Biochemist: The site on TusA, a sulfurtransferase from Alphaproteobacteria, mixes exposed hydrophobic side chains with both acidic and basic ones. How does a nanobody cover the greasy parts without stranding a charge? These are the sequences, numbered sequentially with no antibody scheme.

Target: MQKQLFDFTGLKCPLPVLKARRALKSMAIGQLAEITADDPAAPIDFQHFCETSGHMLEQQSEQDGLFTFLIRKSNE

Starting nanobody: EVQLVESGGGLVQAGGSLRLSCAASGFTLSKYTMYWYRQAPGKEREWVAAIYGGVLTSYADSVKGRFTISRDNSKNTVYLQMNSLKPEDTAVYYCNVIEFDPDDGYLEYWGQGTQVTVSS

Backbone model:
């Protein structure tokens, strides 16, 4: 129950980040979100989001155009 | 009020270069990701490149190694240097920024676009 999964494939900027903002608002500090997206802009968008929000981007990976981001809820 | 104004488009032969500019007003560039998109006739809009802060950049695979995005904070302007242009780069190029509302909304700002035409 420590990791919540979010599938944002098919969504284009800014929707993956907007939905991630809303999801992390409802999560407890220390919980992990695993987010998948296939928008080519997702990697830079999530790096920007984590830097400005203060949540930790602990890992990102890509396979066949599918991106996965592991984001730790790190503040309120 | 946020405004974005693109310039620098034109007609160029294949293999040539162009430099596009996106002048921004009403916000500070360094706080946002700035994007370049393009749209060719009959096709959907396609992401080209993005820049966040001074050093974080990303590119679509179709333009990697040929296009370079950069910014000049003193002019509040983002640039797209396009080298080794191909006919398939022909499109209207738009710059874009997203501003997130504290109440979980967002605002999208788009320029009017600048036409790039690459002849073979």
């Amino acid at each position: 129950m420590q990791k919540q999964l979010f599938d944002f494939t098919g969504l284009k900027c800014p929707l993956p980040v907007l939905k991630a903002r809303r999801a992390l608002k409802s999560m407890a500090i220390g919980q992990l979100a695993e987010i998948t997206a296939d928008d080519p802009a997702a990697p830079i968008d999530f790096q920007h989001f984590c830097e400005t929000s203060g949540h930790m981007l602990e890992q990102q990976s890509e396979q066949d155009g599918l991106f996965t981001f592991l984001i730790r809820k790190s503040n309120e | 009020e946020v405004q974005l104004v693109e310039s620098g488009g034109g007609l160029v032969q294949a293999g040539g270069s162009l430099r596009l500019s996106c002048a921004a007003s009403g916000f500070t560039l360094s706080k946002y990701t700035m994007y370049w998109y393009r749209q060719a006739p009959g096709k959907e809009r396609e992401w080209v490149a993005a820049i966040y802060g001074g050093v974080l950049t990303s590119y679509a695979d179709s333009v990697k190694g040929r296009f370079t995005i950069s910014r000049d904070n003193s002019k509040n302007t983002v640039y797209l240097q396009m080298n080794s242009l191909k006919p398939e780069d022909t499109a209207v190029y738009y710059c874009n920024v997203i501003e997130f509302d504290p109440d979980d909304g967002y605002l999208e700002y788009w320029g009017q676009g600048t036409q790039v035409t690459v002849s073979s």

Structural biologist: Every structure and binding effect we discuss is computed, not measured. At the start, the binder's CDR3 lies across target P14, V17 and L18 and reaches the basic R21, R22 and K25. CDR2 covers target I44, framework W47 meets target P40 and A41, and CDR1 hydrogen-bonds to target D45 and H48. Each candidate is compared with the reference, the best design so far.

Biochemist: What happens to binding if we go with T33E?

Structural biologist: It is predicted to get much weaker. Binder T33, in CDR1, hydrogen-bonds to target H48, whereas the glutamate candidate has no reliable placement on the target. A longer, negative side chain may sit badly so near target D45.

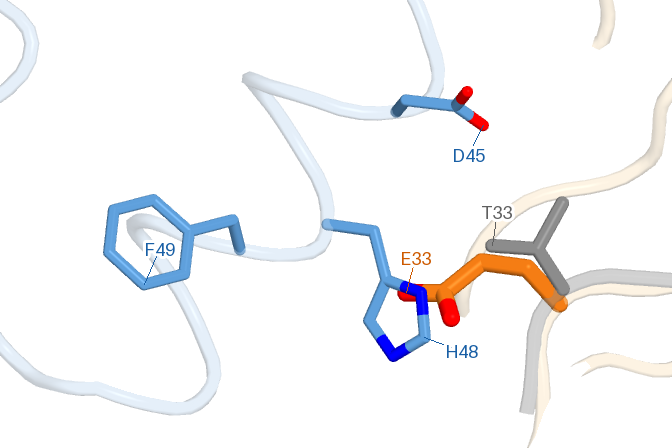
T33E laid onto the reference pose near target D45, H48 and F49, with the old side chain gray, the new one orange and target residues blue. Dashes in these pictures mark polar contacts in a single prediction; the text follows the consensus of the predictions, so the two can differ.

Biochemist: If A50W, L56Q and I98Y were made, would binding suffer?

Structural biologist: Yes, severely, by prediction. Binder A50 and L56 in CDR2 rest against target I44, L56 also meets target Q47, and I98 in CDR3 lies on target P14. The candidate finds no convincing pose. Tryptophan could be too bulky for alanine's space, but the three edits cannot be separated.

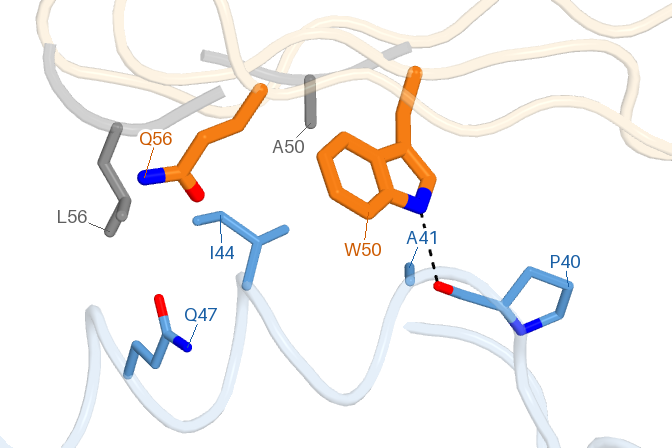
A50W and L56Q beside target P40, A41, I44 and Q47.

Biochemist: What happens when the binder carries K31Y, D104Y and G105K?

Structural biologist: Predicted binding deteriorates sharply, and the pose becomes uncertain. Binder K31 only grazes target H48, as G105 does target L18 and R21, but D104 forms a salt bridge with target K25. Removing that acid and adding a lysine plausibly clashes with this positive patch.

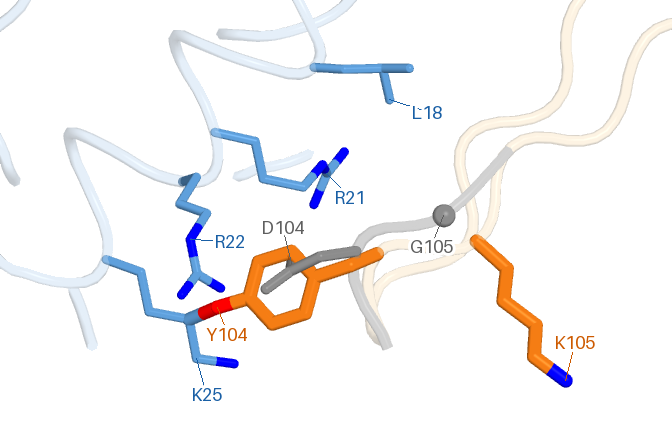
D104Y and G105K near target L18, R21, R22 and K25.

Biochemist: Do Y32F, T33D and G105R disrupt the association?

Structural biologist: Yes, the prediction is a major disruption, with no dependable pose. Binder Y32 has only a marginal contact with target H48. The other edits put an acid near target D45 and a base near target R21, so like-charge repulsion could contribute at either place.

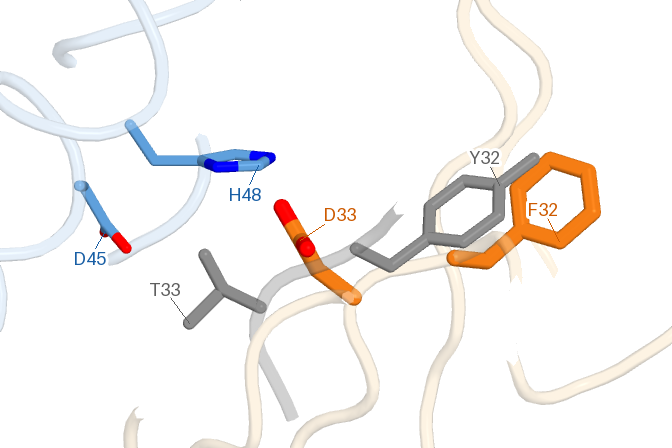
T33D and Y32F near target D45 and H48.

Biochemist: How does binding shift, if at all, with G54P, I98F and D101S?

Structural biologist: It shifts upward in the prediction, and this becomes the reference. Binder F98 keeps isoleucine's contact with target P14 and adds target C13, suggesting that a broad ring suits this nonpolar surface. S101 retains the hydrogen bond to target R21, which uses the binder's backbone and so needs no aspartate. Position 54 has no stable contact either way. The credit belongs to the set.

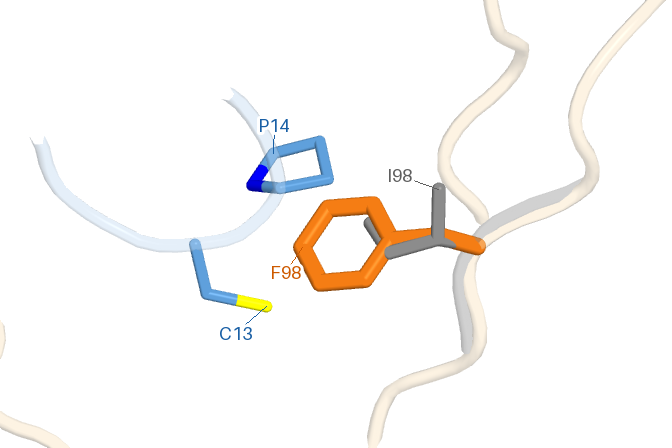
I98F beside target C13 and P14.

Biochemist: What if we go with D104H alone?

Structural biologist: Predicted binding gets far weaker, with no trustworthy pose. Binder D104 lies against target R22 and K25, hydrogen-bonding to the former through the backbone and forming a salt bridge with the latter. Histidine offers no negative charge, so this single edit suggests that the acid anchors the loop.

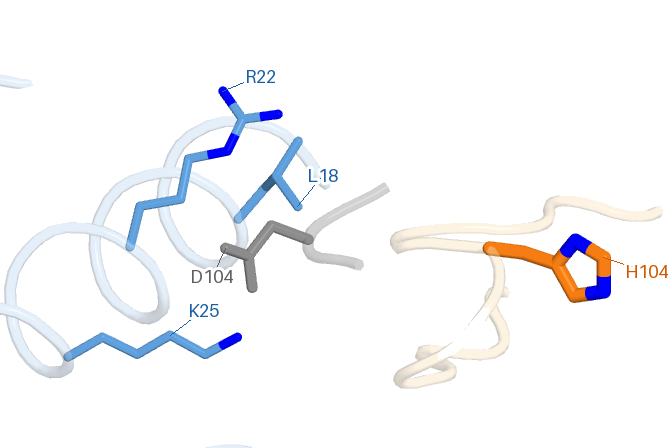
D104H laid onto the reference pose near target L18, R22 and K25.

Biochemist: Would binding suffer with F100L, D104S and Y106R?

Structural biologist: Yes, it is expected to suffer badly. Binder F100 covers target P14, V17, L18 and R21, and Y106 shares P14 and L18. The candidate gives up both rings and the acid facing target K25, and cannot be placed with confidence. Any of these losses might suffice.

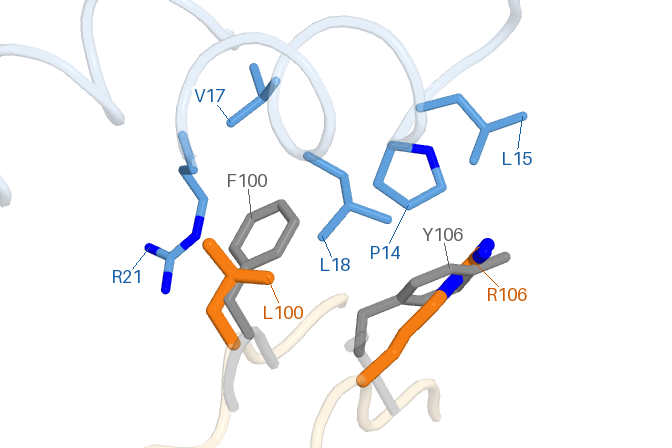
F100L and Y106R laid onto the reference pose near target P14, L15, V17, L18 and R21.

Biochemist: And when the binder carries Y52T, L56N and E108Q?

Structural biologist: Computed binding improves, so all three carry forward. Binder T52 still touches target I44 and H48 but loses tyrosine's hydrogen bond to target E51. N56 merely brushes the target where leucine lay against its I44 and Q47, while Q108 newly skims target C13 and P14.

Elsewhere, binder F98 gains target V17, and D104 gains a salt bridge to target R21 while leaving R22. Binder T33 loses its hydrogen bond, and F100 leaves target P14. CDR3 may be seating better, though these mixed changes give no clear explanation.

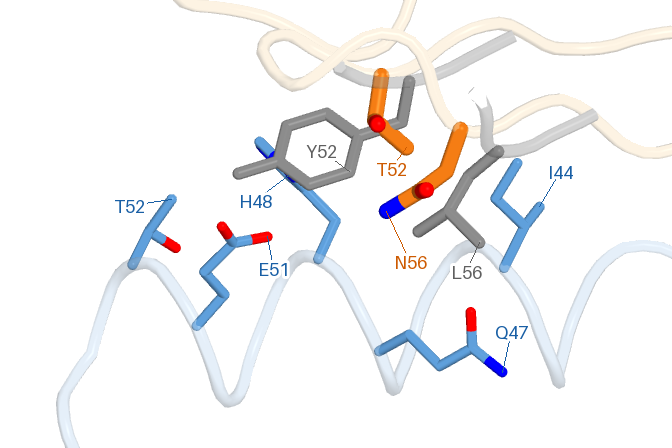
Binder edits Y52T and L56N near target I44, Q47, H48, E51 and T52.

Biochemist: Does T57A disrupt the association?

Structural biologist: No, association is predicted to be promoted, and this is the new reference. Either residue at this CDR2 position makes only glancing contact with target I44. However, binder N56 now hydrogen-bonds to target Q47, so the smaller neighbor may let the loop settle.

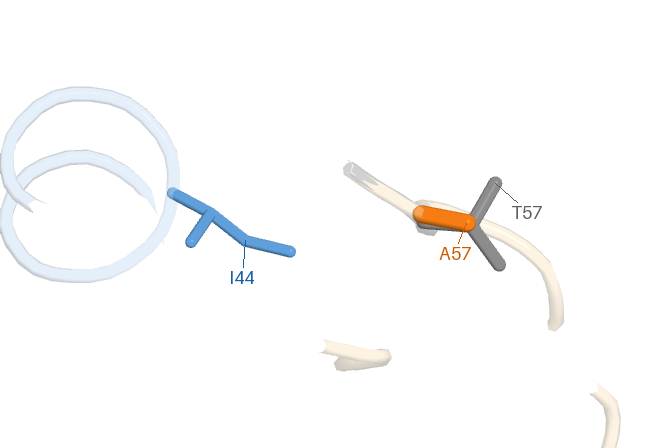
T57A near target I44.

Biochemist: How does binding shift with I51Y, S101F and Y106R?

Structural biologist: Steeply downward, as modelled, with no settled pose. Binder I51 and S101 only brush target I44 and R21 respectively, whereas Y106 lies on target P14 and L18. Arginine seems a poor cover for that nonpolar patch, though the two new rings could also cause crowding.

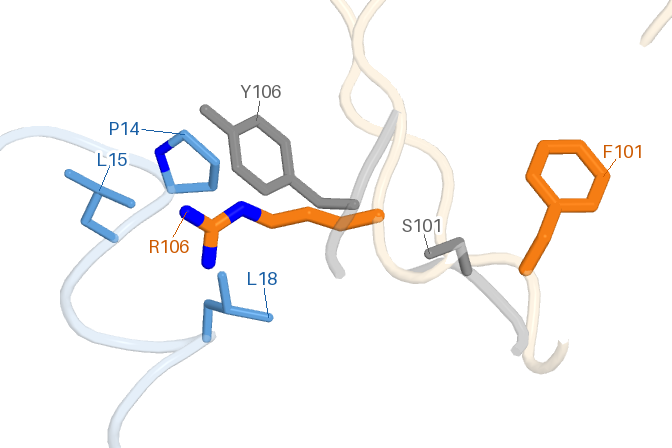
Y106R and S101F laid onto the reference pose near target P14, L15 and L18.

Biochemist: What happens if we go with Q108A?

Structural biologist: Predicted binding gets weaker. Alanine loses glutamine's light touch on target C13 and P14. Binder F98 also loses target V17, F100 trades target F49 for P14, and D104 exchanges its salt bridge to target R21 for contact with R22. Glutamine may help position CDR3 despite contributing little contact itself.

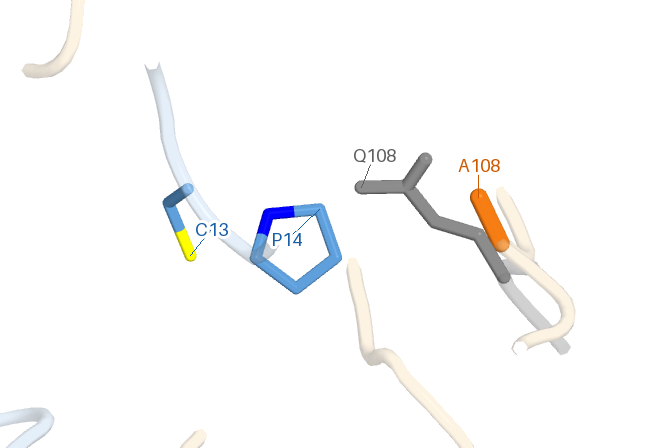
Q108A near target C13 and P14.

Biochemist: If F98L and F100Y were made, would binding suffer?

Structural biologist: Yes, greatly, according to the prediction. Binder L98 keeps target P14 but gives up C13 and V17. Y100 gains target P14 and loses F49, perhaps because its hydroxyl is unwelcome in that hydrophobic spot. The bonds from binder N56 to target Q47 and from binder D104 to target R21 also go. Either edit could be responsible.

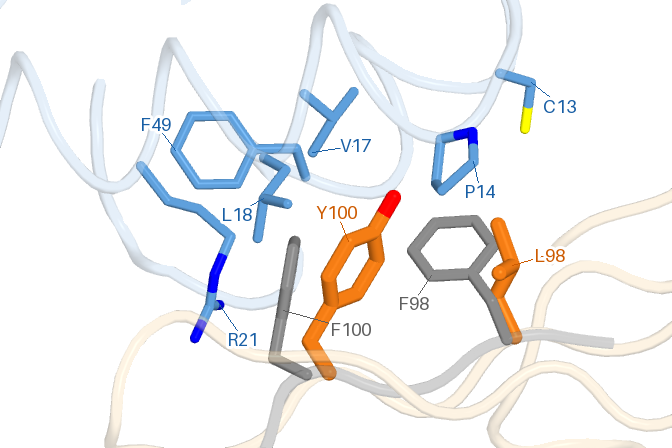
F100Y and F98L among target C13, P14, V17, L18, R21 and F49.

Biochemist: What happens when the binder carries S58F?

Structural biologist: Modelled binding deteriorates greatly. Phenylalanine touches target I44, as serine does, but binder T52 loses its packing against target H48, and N56 its hydrogen bond to target Q47. The ring probably pushes CDR2 out of place, so extra hydrophobic bulk can hurt even beside an isoleucine.

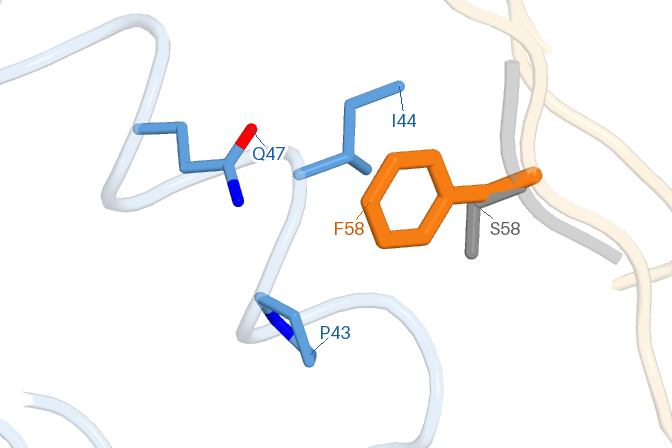
S58F beside target P43, I44 and Q47.

Biochemist: Do Y32N, S58G and G105L disrupt the association?

Structural biologist: Yes, it is computed to weaken. Binder G58 retains little of serine's contact with target I44, while N32 and L105 stay as peripheral as the residues they replace. Binder N56 loses its bond to target Q47, and F98 and F100 lose target V17 and F49 respectively. Glycine may support CDR2 too little, but its effect is not isolated.

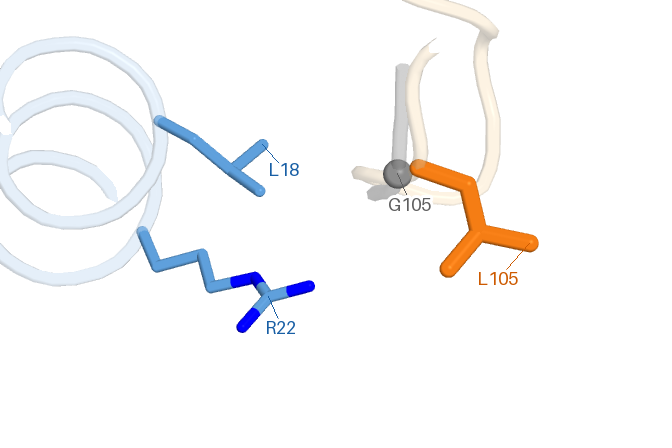
G105L near target L18 and R22.

Biochemist: How does binding shift with Y32F, A50I and Y106D?

Structural biologist: Far downward in the prediction, leaving no credible pose. Binder position 32 is peripheral, but I50 adds bulk where alanine already meets target I44, and D106 replaces the ring over target P14 and L18 with a charge. Both echo earlier losses at those positions, always alongside other edits.

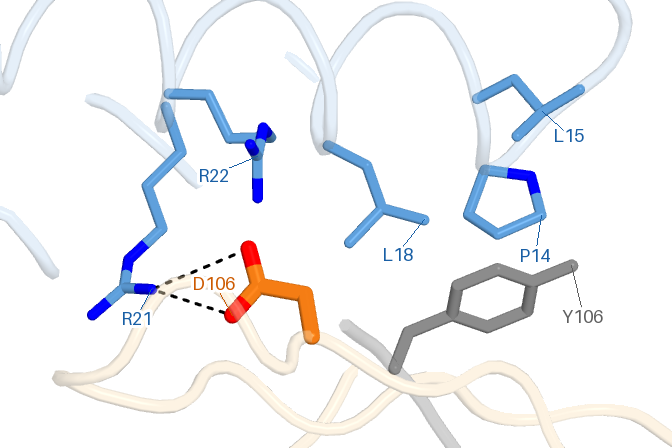
Y106D near target P14, L15, L18, R21 and R22.

Biochemist: What if we go with F100V?

Structural biologist: Binding is predicted to get much weaker. Binder F100 spans target V17, L18, R21 and F49, but valine reaches only R21, and binder F98 loses target V17 too. Hydrophobicity alone seems insufficient without the ring's reach.

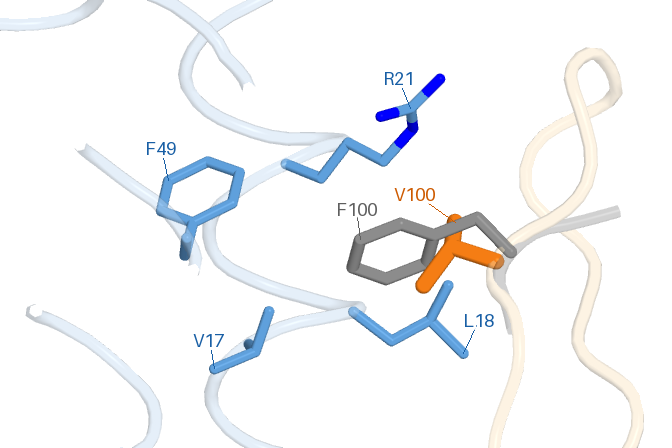
F100V near target V17, L18, R21 and F49.

Biochemist: Would binding suffer with T33I and M34G?

Structural biologist: No, predicted binding actually improves, and both edits are kept. Binder T33 by now hardly meets target H48, while isoleucine sits against it. Position 34 makes no lasting contact before or after. Binder E99 gains packing and a hydrogen bond with target H48, and F98 trades target C13 for L18. The hydrogen bond from binder T52 to target H48 is lost, as is the salt bridge from binder D104 to target R21. Better enclosure of the histidine may explain the gain, though glycine could contribute by reshaping the loop.

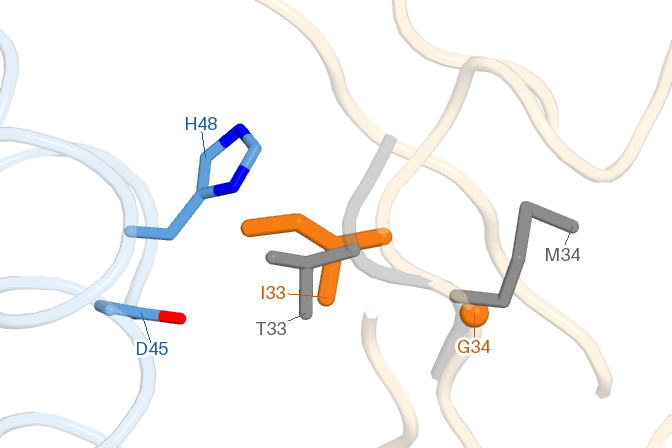
T33I and M34G near target D45 and H48.

Biochemist: Which design is best overall?

Structural biologist: That one, with a confident modelled interface and far better predicted binding than the start. It carries T33I, M34G, Y52T, G54P, L56N, T57A, I98F, D101S and E108Q.

Final nanobody: EVQLVESGGGLVQAGGSLRLSCAASGFTLSKYIGYWYRQAPGKEREWVAAITGPVNASYADSVKGRFTISRDNSKNTVYLQMNSLKPEDTAVYYCNVFEFSPDDGYLQYWGQGTQVTVSS

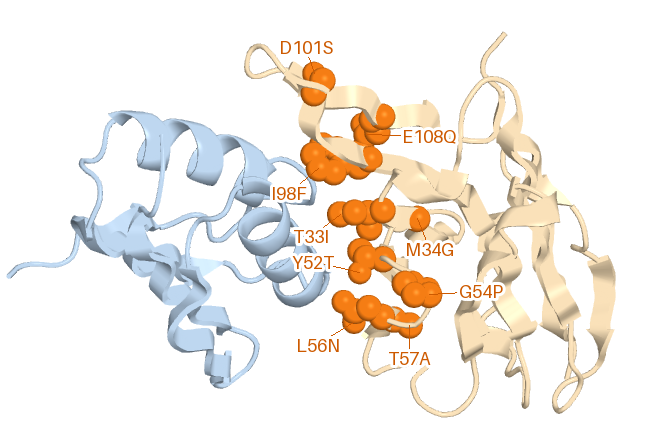
The whole final complex, with the target pale blue, the binder pale orange and side chains that differ from the start as orange spheres.

Biochemist: So what does this target want from a binder?

Structural biologist: The predictions favor aromatic cover for target P14, V17, L18 and F49, supplied by binder F98, F100 and Y106. They favor an acid at binder 104 facing target K25, with CDR3 backbone hydrogen bonds to target R21. Around target I44 they favor compact side chains, binder A50, T52 and S58, and at target H48 a nonpolar I33 with E99 as hydrogen-bond partner. Binder Y35, bonded to target D45, and W47, on target P40 and A41, persist but are never varied.

The predictions argue against an acid at binder 33, bulk at 58, shrinking the ring at 100, losing the charge at 104 or trimming Q108 to alanine. Less certainly, since those edits come in groups, they disfavor bulk at 50, a base at 105 and either charge at 106.